The target is hemagglutinin from Streptococcus.

Target sequence: MQEFFETDFGEQLKSSVRKTKRQYDGQTIYEVVDKSIPGLKKGDQLYLDGSHKDHIEVFDKRGKFKKVINLDGSVNDVKTKNALGRNI

Starting antibody Fv, numbered sequentially along each chain: VH: DVQLVESGGGLVQPGGSRKLSCAASGFTKKYETMHWVRQAPEKGLEWVAYISLFGNTIYYADTVKGRFTISRDNPKNTLFLQMTSLRSEDTAMYYCARYEFNKKVMAVVLKVWGAGTTVTVSS VL: DIQLTQSPASLAVSLGQRVTISCRASESVSYDEIDYLQWYQQKPGQPPKLLIYAASHLESGVPARFSGSGSGTDFSLNIHPVEEDDIAMYFCQQTLLSKLTFGGGTKLEIK

Co-folded model of the target and the binder:
């Protein structure tokens, strides 16, 4: 996550999230704290994929899967479709 | 004063090889998704290759897959396109282009383009 | 893959007229209420220049006489009033998929 926050998308996202004490798959969960970024809602939860560190997984405040975002900020349509119905 | 500068173009015979470089400067963020896009003389734009900001994800257009290799050297802010088995239809101006993330719309765009370098494949 | 079809392929208009260029996608370029469709201007000997992003958002520094509209599969670039500086090629482009595609281009000339 630290290296991601130094990218263009990551830097802009950093002001809209906070680090939590929770983890998923060994990755720290971050929580969205405002509505400044379209497609993200306050309370949404996100983490960097631990396997390839090539995308961000987004869940709603109740832990229901929403989408996968590439590290450049684009939506990963294939991974999003394959992950529908997951929970954390 | 962000800038992308392509180099390594020139005349090459069919079946030959060429390695293009793209030097990035002036960007406050070093790591971003980059593309190669080409344009044949008097033709439209054709996307060639994609490399993710850390280099872990790569895509190619079907027309070049197996013959072209995209890579990057992030410490040196340099993007590469290794071309092999060149054909006359590969003759084009080759641009490197860099994504920019726009927070307003949660989207990326190819905002910064180089001036291009020409590859001519001819006997 | 998503194919983009532009029309017309070329046109010539008088200064001050309105121009509308169409871009049609073979499948939707929209996801989560965002349209991943851009418009570029390219003058001879120059790289493409971004005009419009996300279908309708004007890039910084681009004159207000340029506008974009549409969603899903059908998009338009509008230029009004046309000025001499607008002589160029115009391309639509999608970024929904990582494998980018461009429209075939539209050549604008002034009569």
């Amino acid at each position: 996550m630290q290296e991601f926050f130094e990218t263009d998308f990551g830097e802009q996202l950093k002001s809209s999230v906070r680090k939590t004490k929770r983890q998923y798959d060994g990755q720290t969960i971050y929580e969205v704290v405002d509505k400044s970024i379209p497609g993200l809602k306050k309370g949404d939860q996100l983490y960097l994929d631990g396997s390839h560190k090539d995308h961000i997984e987004v869940f709603d405040k109740r832990g229901k899967f929403k989408k996968v975002i590439n590290l450049d900020g684009s939506v990963n349509d294939v991974k999003t479709k394959n992950a529908l119905g997951r929970n954390i | 004063d962000v800038q992308l500068v392509e180099s390594g173009g020139g005349l090459v015979q069919p079946g030959g090889s060429r390695k293009l470089s793209c030097a990035a400067s002036g960007f406050t963020k070093k790591y971003e998704t980059m593309h190669w896009v080409r344009q044949a003389p008097e033709k439209g734009l054709e996307w060639v290759a994609y490399i993710s900001l850390f280099g872990n994800t790569i895509y190619y257009a079907d027309t070049v897959k197996g013959r072209f290799t995209i890579s990057r050297d992030n410490p040196k802010n340099t993007l590469f396109l290794q071309m092999t088995s060149l054909r006359s239809e590969d003759t084009a101006m080759y641009y490197c282009a860099r994504y920019e993330f726009n927070k307003k719309v949660m989207a990326v765009v190819l905002k910064v383009w180089g001036a291009g370098t020409t590859v001519t494949v001819s006997s | 893959d998503i194919q983009l079809t532009q029309s017309p392929a070329s046109l010539a208009v008088s200064l001050g007229q309105r121009v509308t260029i169409s871009c049609r996608a073979s499948e939707s370029v929209s996801y989560d209420e965002i349209d991943y469709l851009q418009w570029y201007q390219q003058k001879p000997g120059q790289p493409p220049k971004l005009l419009i992003y996300a279908a309708s958002h004007l890039e910084s520094g681009v004159p207000a006489r340029f506008s974009g509209s549409g969603s899903g599969t059908d998009f338009s670039l509008n230029i009004h009033p046309v000025e001499e500086d607008d002589i160029a090629m115009y391309f639509c482009q999608q970024t929904l998929l990582s494998k980018l595609t461009f429209g075939g281009g539209t050549k604008l000339e002034i009569k």

All structures and effects on binding here are computed, not measured.

The first mutant combines heavy p.Thr33Val and p.Phe54Tyr. The threonine, in CDR-H1, hydrogen-bonds to target Asp72, and the phenylalanine, in CDR-H2, rests on target Leu71. Adding these mutations is predicted to make binding much weaker. The complex cannot be modelled reliably, so the new contacts are unknown. Valine lacks the hydroxyl that bonded to the aspartate, but the tyrosine could share the blame.

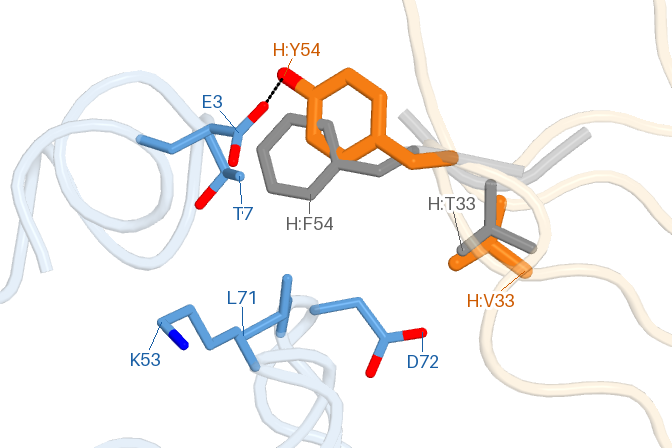
Heavy p.Thr33Val and p.Phe54Tyr, with old side chains gray, new ones orange, and target residues including Leu71 and Asp72 blue. The close-ups each come from a single predicted structure, whose polar contacts are dashed; a bond that most other predictions lack is treated as absent in the text.

Next come heavy p.Leu53Arg and light p.Asp32Tyr. The leucine lies against target Leu71 and Asp72, while the aspartate forms a salt bridge with target Lys67. With this pair, the antibody is expected to bind far less avidly. No dependable pose emerges; putting a charge into a hydrophobic contact and removing an ion pair could each be costly.

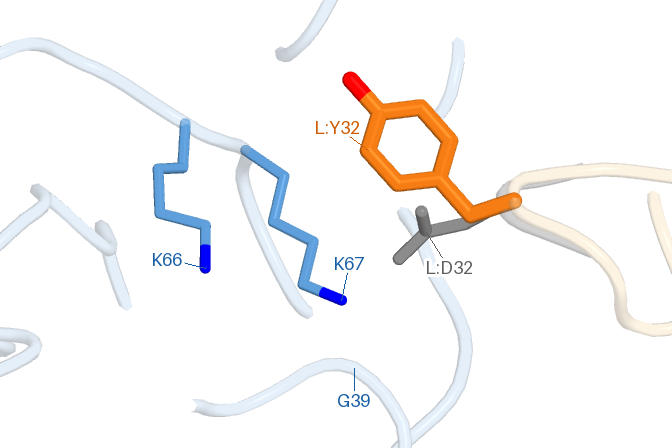
Light p.Asp32Tyr laid onto the earlier pose, near target Gly39, Lys66 and Lys67.

In CDR-H3, heavy p.Phe101Ala removes a ring that contacts target Phe9, Gln12 and Gly73, and heavy p.Lys104Tyr replaces a lysine that only grazes target Pro38. For this mutant, we'd expect weaker binding than the starting design's. Its placement is uncertain, though the lost aromatic packing is the more obvious suspect.

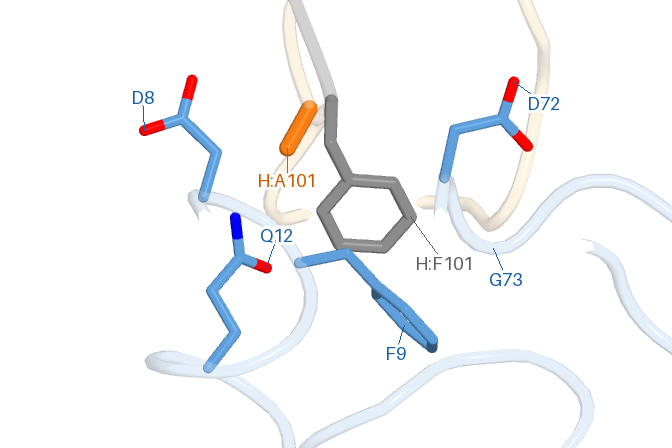
Heavy p.Phe101Ala beside target Phe9, Gln12 and Gly73.

Heavy p.Tyr99Lys changes a CDR-H3 tyrosine that leans on target Asp72. This aromatic-to-basic swap is predicted to weaken binding greatly. There is no trustworthy structure to inspect, but a possible charge pair with the aspartate seems a poor substitute for the ring's shape.

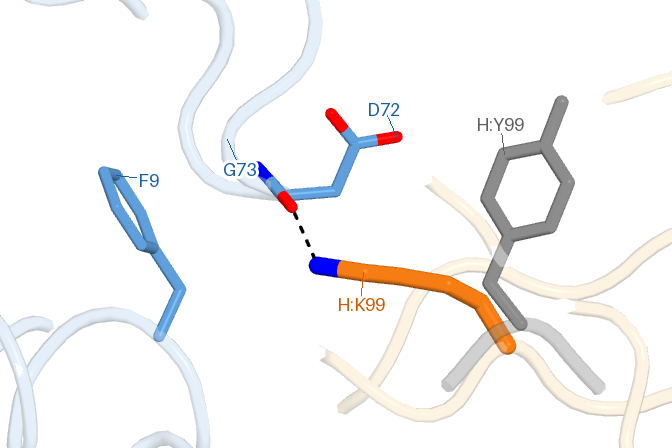
Heavy p.Tyr99Lys with target Phe9, Asp72 and Gly73.

Heavy p.Phe101Lys returns to the ring that sits against target Phe9, Gln12 and Gly73. Introducing lysine here is expected to loosen binding considerably. The pose is unresolved, but both this mutant and the one carrying alanine are consistent with a site that needs a large hydrophobic group.

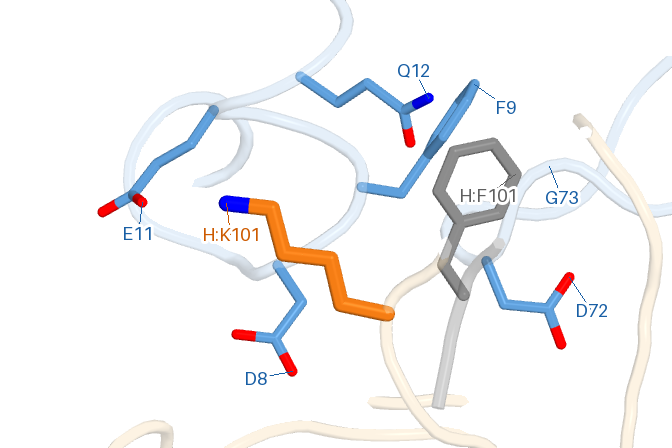
Heavy p.Phe101Lys among target Asp8, Phe9, Glu11 and Gln12.

Heavy p.Lys29Asn is paired with heavy p.Phe54Ser. The lysine touches target Asp8 and forms a salt bridge with target Glu11; the phenylalanine covers target Leu71. With both mutations, the antibody is predicted to bind less avidly. The model cannot place it firmly, and the cost could come from losing the charge, the ring or both.

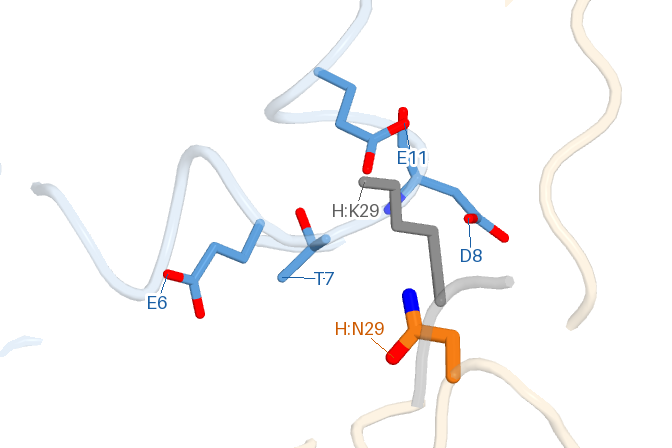
Heavy p.Lys29Asn near target Asp8 and Glu11.

Heavy p.Asn56Trp and p.Val105Tyr enlarge two peripheral residues: the asparagine brushes target His52, Lys53 and Asp54, and the valine just reaches target Pro38. We'd expect this mutant to bind more weakly than the starting design. With no reliable pose and such light original contacts, the reason is unclear.

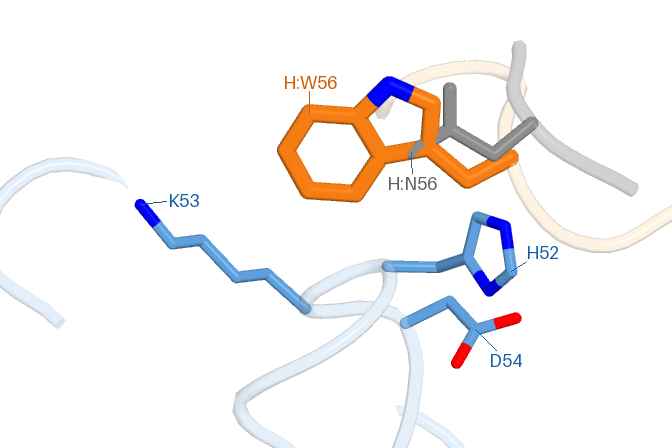
Heavy p.Asn56Trp alongside target His52, Lys53 and Asp54.

Heavy p.Phe54Leu and p.Tyr99Lys replace the rings that meet target Leu71 and Asp72, respectively. This double loss of aromatics sharply weakens predicted binding. The geometry is uncertain, and since the lysine alone was already very damaging, we learn little about the leucine.

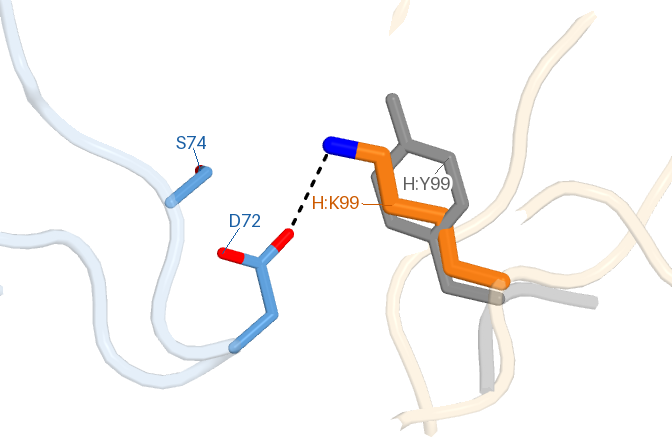
Heavy p.Tyr99Lys next to target Asp72 and Ser74.

Still on the starting design, heavy p.Thr57Asp puts an acid in place of a CDR-H2 threonine that hydrogen-bonds to target Asp54. Adding it is predicted to make binding tighter, and it is carried forward in the best design so far. The new carboxylate forms a salt bridge with target Lys79, which apparently outweighs the nearby like charge of target Asp54. Elsewhere, heavy Tyr59 gains a hydrogen bond to target Asn76, and heavy Lys29 gains one to the backbone of target Glu6, although some packing on target Phe9, Asp72 and Gly73 is lost.

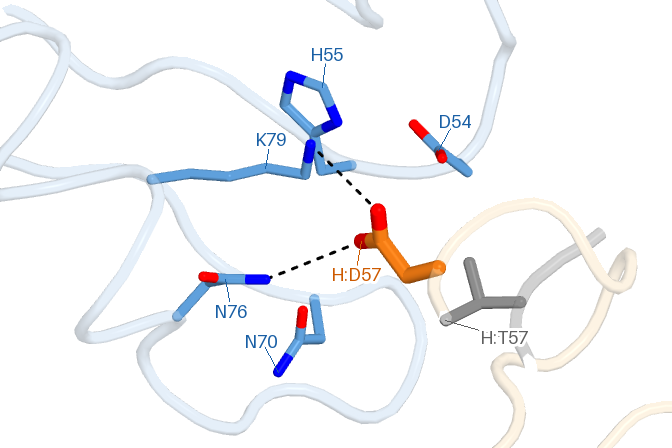
Heavy p.Thr57Asp with target Asp54, Asn76 and Lys79.

The next mutant carries heavy p.Tyr59Lys and p.Lys103Arg. The tyrosine bonds to target Asn76 and rests on target Val78, while the lysine lies along target Gln12. With these changes, the antibody is expected to bind much less avidly than the best design so far. The pose shifts, heavy Lys59 finds no stable partner, and heavy Arg103 merely skims the target around Gln12 and Pro38. Losing the tyrosine's contacts is a plausible cause, though it is not tested alone.

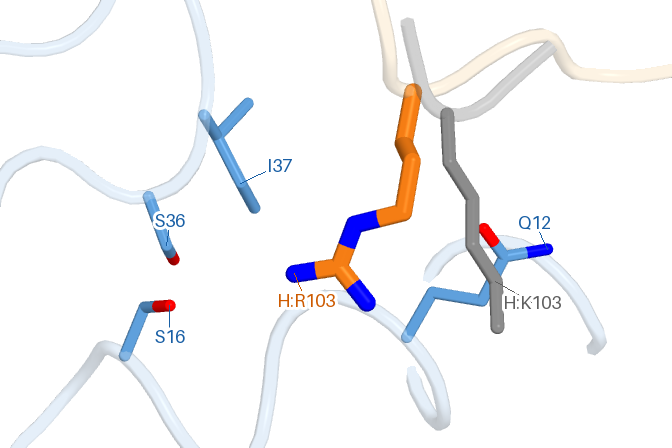
Heavy p.Lys103Arg near target Gln12, Ser16, Ser36 and Ile37, with the old binder laid onto the new pose.

Heavy p.Asp57Asn neutralizes the partner of target Lys79, and heavy p.Met106Asn shortens a side chain that contacts target Gln12 and Pro38. For this mutant, we'd expect binding to be weaker than that of the best design so far. Heavy Asn57 and Asn106 hydrogen-bond to the target backbone at Asp54 and Pro38, respectively. Those bonds seem not to repay the combined loss of the salt bridge and the methionine's nonpolar bulk.

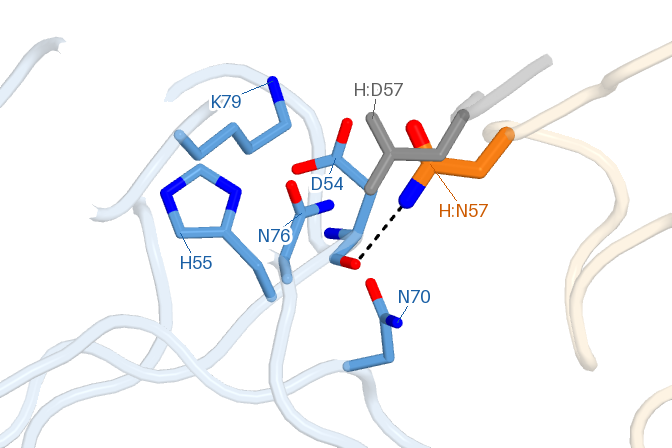
Heavy p.Asp57Asn beside target Asp54, Asn76 and Lys79.

Heavy p.Asp57Ser changes only the aspartate, which sits near target Asp54 and pairs with target Lys79. This acid-to-hydroxyl swap weakens binding in the model. Serine hardly reaches target Asp54, and heavy Tyr59 loses its bond to target Asn76. Threonine, asparagine and serine all lack the charge needed for the salt bridge, which suggests that charge is what matters here.

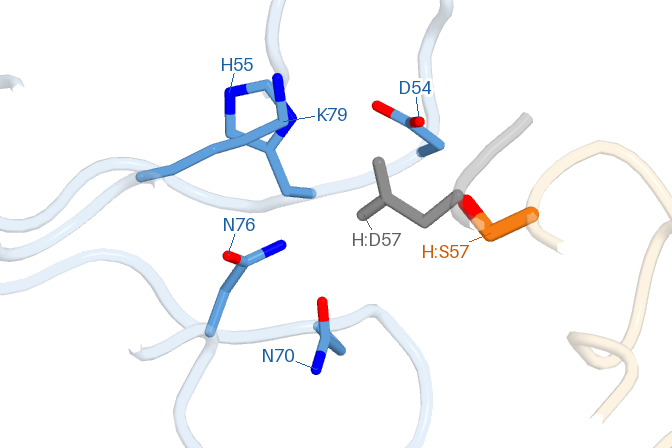
Heavy p.Asp57Ser near target Asp54, Asn76 and Lys79.

Heavy p.Val108Pro comes with light p.Tyr31Leu. The valine contacts target Asp72, and the CDR-L1 tyrosine contacts target Val75. Adding the pair is expected to tighten binding, and both join heavy Asp57 in the best design so far. The proline reaches target Ser74 as well as Asp72, and the leucine keeps the contact with target Val75. Heavy Thr33 settles back against target Asp72, while heavy Ser52 and the backbone of heavy Phe54 engage target Asp54. The loops may simply seat better, but neither mutation can be credited separately.

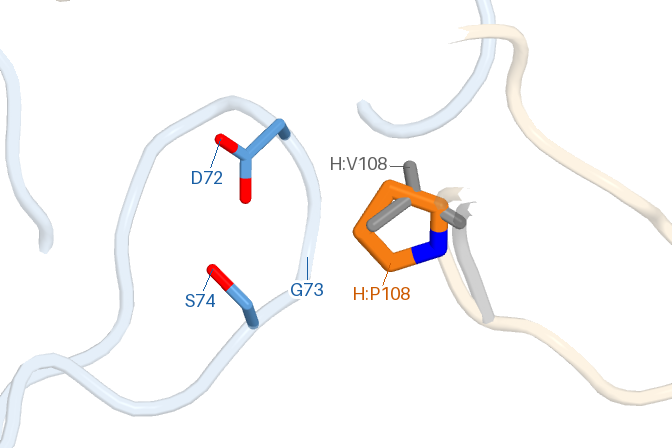
Heavy p.Val108Pro against target Asp72, Gly73 and Ser74.

Heavy p.Leu53Ile and p.Phe54Lys alter neighbors in CDR-H2. The leucine now touches target Thr7, Leu71 and Asp72, and the phenylalanine touches target Glu3, Asp54 and Leu71. With both replaced, the antibody is predicted to bind far less avidly. Isoleucine retains only target Leu71, while lysine leaves that residue and forms a salt bridge with target Glu3. Thinner packing over this patch probably costs more than the ion pair returns.

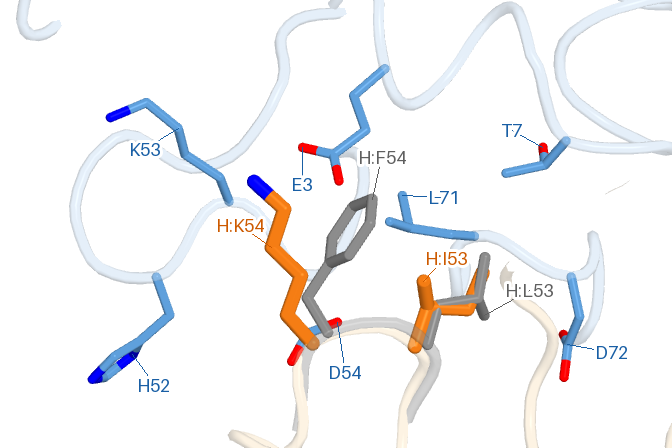
Heavy p.Leu53Ile and p.Phe54Lys with target Glu3, Thr7, Asp54, Leu71 and Asp72.

Heavy p.Phe54Lys is then made alone, removing the ring from target Glu3, Asp54 and Leu71. Here we'd expect weaker binding than that of the best design so far. The lysine still touches target Asp54 and Leu71 and bonds to the backbone of target Lys53, but heavy Thr33, Ser52 and Leu53 each lose packing. A flexible chain presumably supports this patch less well than a ring. The drop is smaller than the double mutant's, implying that the isoleucine added harm there.

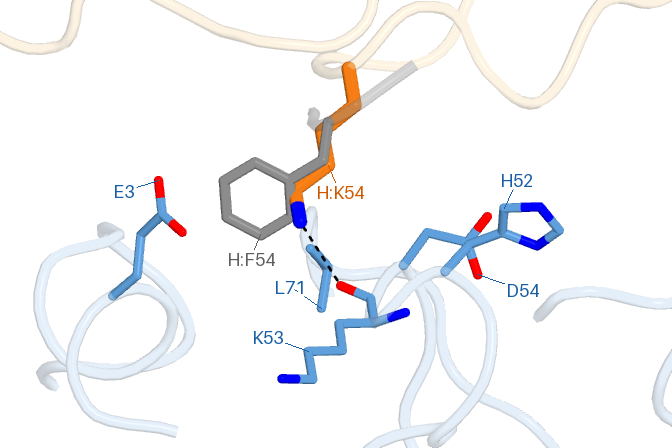
Heavy p.Phe54Lys among target Glu3, Lys53, Asp54 and Leu71.

Heavy p.Glu32Arg replaces a CDR-H1 glutamate lying close to another acid, target Asp72. This charge reversal is predicted to weaken binding. Arginine forms a salt bridge with target Asp8, while heavy Leu53 loses touch with target Thr7. The electrostatics look better, so the contacts do not readily explain the result.

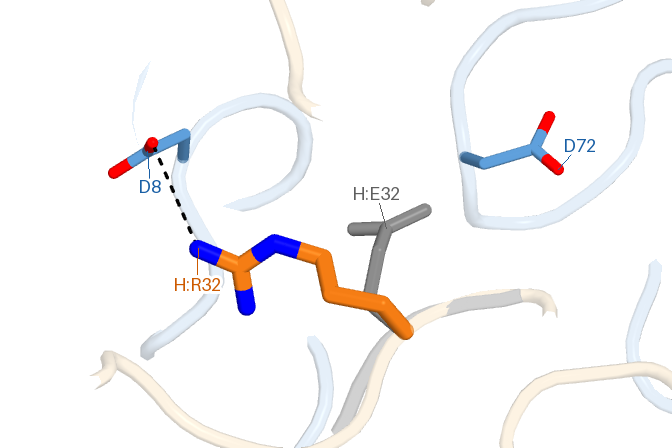
Heavy p.Glu32Arg with target Asp8 and Asp72.

In CDR-L3, light p.Leu97Arg and p.Ser98Thr both face target Asp77, which the leucine touches and the serine hydrogen-bonds through its backbone and side chain. Adding these mutations is expected to make binding tighter, and both are kept in the best design so far. The new residues preserve the same contacts. Arginine may complement the aspartate's charge, although no salt bridge appears, and threonine may stiffen the loop; the contacts leave the cause open.

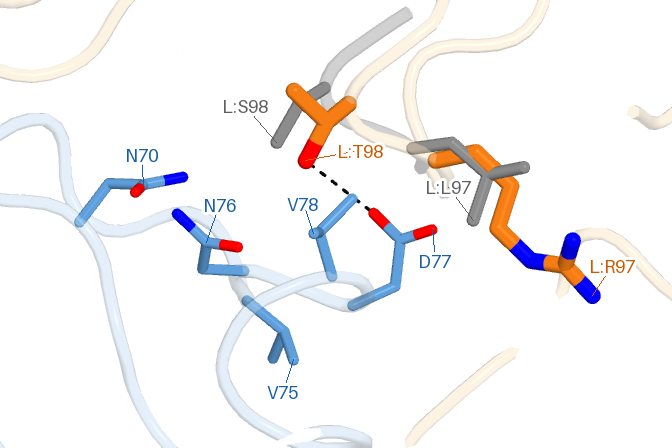
Light p.Leu97Arg and p.Ser98Thr near target Asn76, Asp77 and Val78.

On this background, heavy p.Phe54Lys again replaces the ring lying against target Glu3, Asp54 and Leu71. With it, the antibody is predicted to bind less avidly. The lysine pairs with target Glu3, bonds to the backbone of target Lys53 and touches target Leu71. However, heavy Ser52 and Asn56 lose hydrogen bonds, and heavy Leu53 leaves target Thr7, again suggesting that the ring helps seat the whole loop.

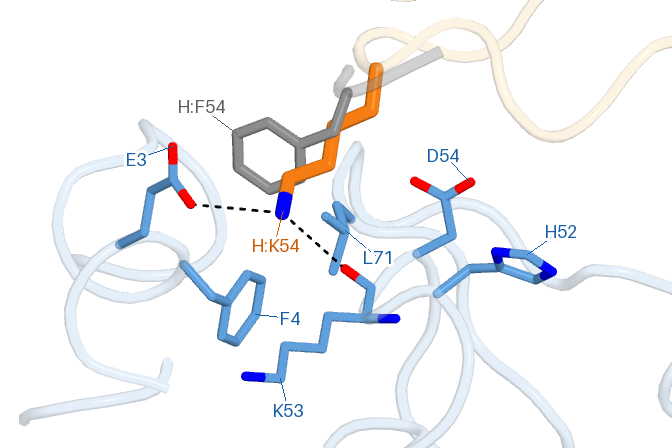
Heavy p.Phe54Lys beside target Glu3, Lys53, Asp54 and Leu71.

The best design overall carries heavy p.Thr57Asp and p.Val108Pro with light p.Tyr31Leu, p.Leu97Arg and p.Ser98Thr. It is predicted to bind far better than the starting design, with moderate confidence in the modelled interface.

Final sequence: VH: DVQLVESGGGLVQPGGSRKLSCAASGFTKKYETMHWVRQAPEKGLEWVAYISLFGNDIYYADTVKGRFTISRDNPKNTLFLQMTSLRSEDTAMYYCARYEFNKKVMAPVLKVWGAGTTVTVSS VL: DIQLTQSPASLAVSLGQRVTISCRASESVSLDEIDYLQWYQQKPGQPPKLLIYAASHLESGVPARFSGSGSGTDFSLNIHPVEEDDIAMYFCQQTLRTKLTFGGGTKLEIK

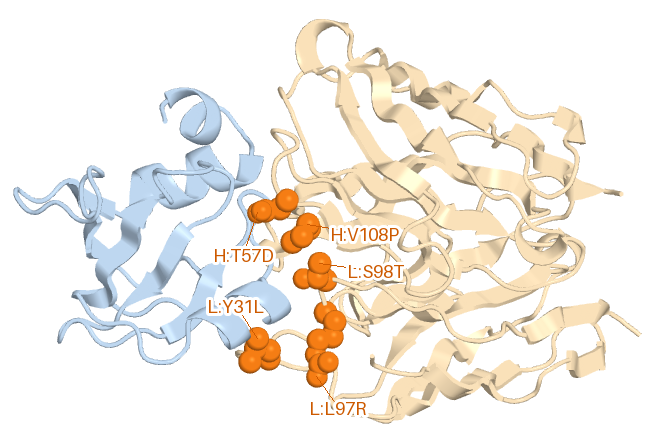
The final complex, with the target pale blue, the binder pale orange, and side chains that differ from the start as orange spheres.

For this target, the predictions favor aromatic and hydrophobic side chains around its Phe9, Leu71 and Asp72, supplied by heavy Leu53, Phe54, Tyr99 and Phe101. They also favor an acid at heavy position 57, facing target Lys79. Two further preferences are known only as pairs: heavy Pro108 with light Leu31 along target Asp72 to Val75, and light Arg97 with Thr98 at target Asp77.

The favored design keeps polar links from heavy Thr33 to target Asp72, heavy Tyr59 to target Asn76, heavy Lys29 to target Glu11 and light Asp32 to target Lys67, along with heavy Met106 on target Pro38, though none of these is tested alone. The predictions argue against neutralizing heavy Asp57, putting arginine at heavy position 32, or adding large rings at heavy positions 56 and 105 together. Above all, acidic as this surface is, they favor keeping the rings at heavy positions 54, 99 and 101 over trading them for lysine.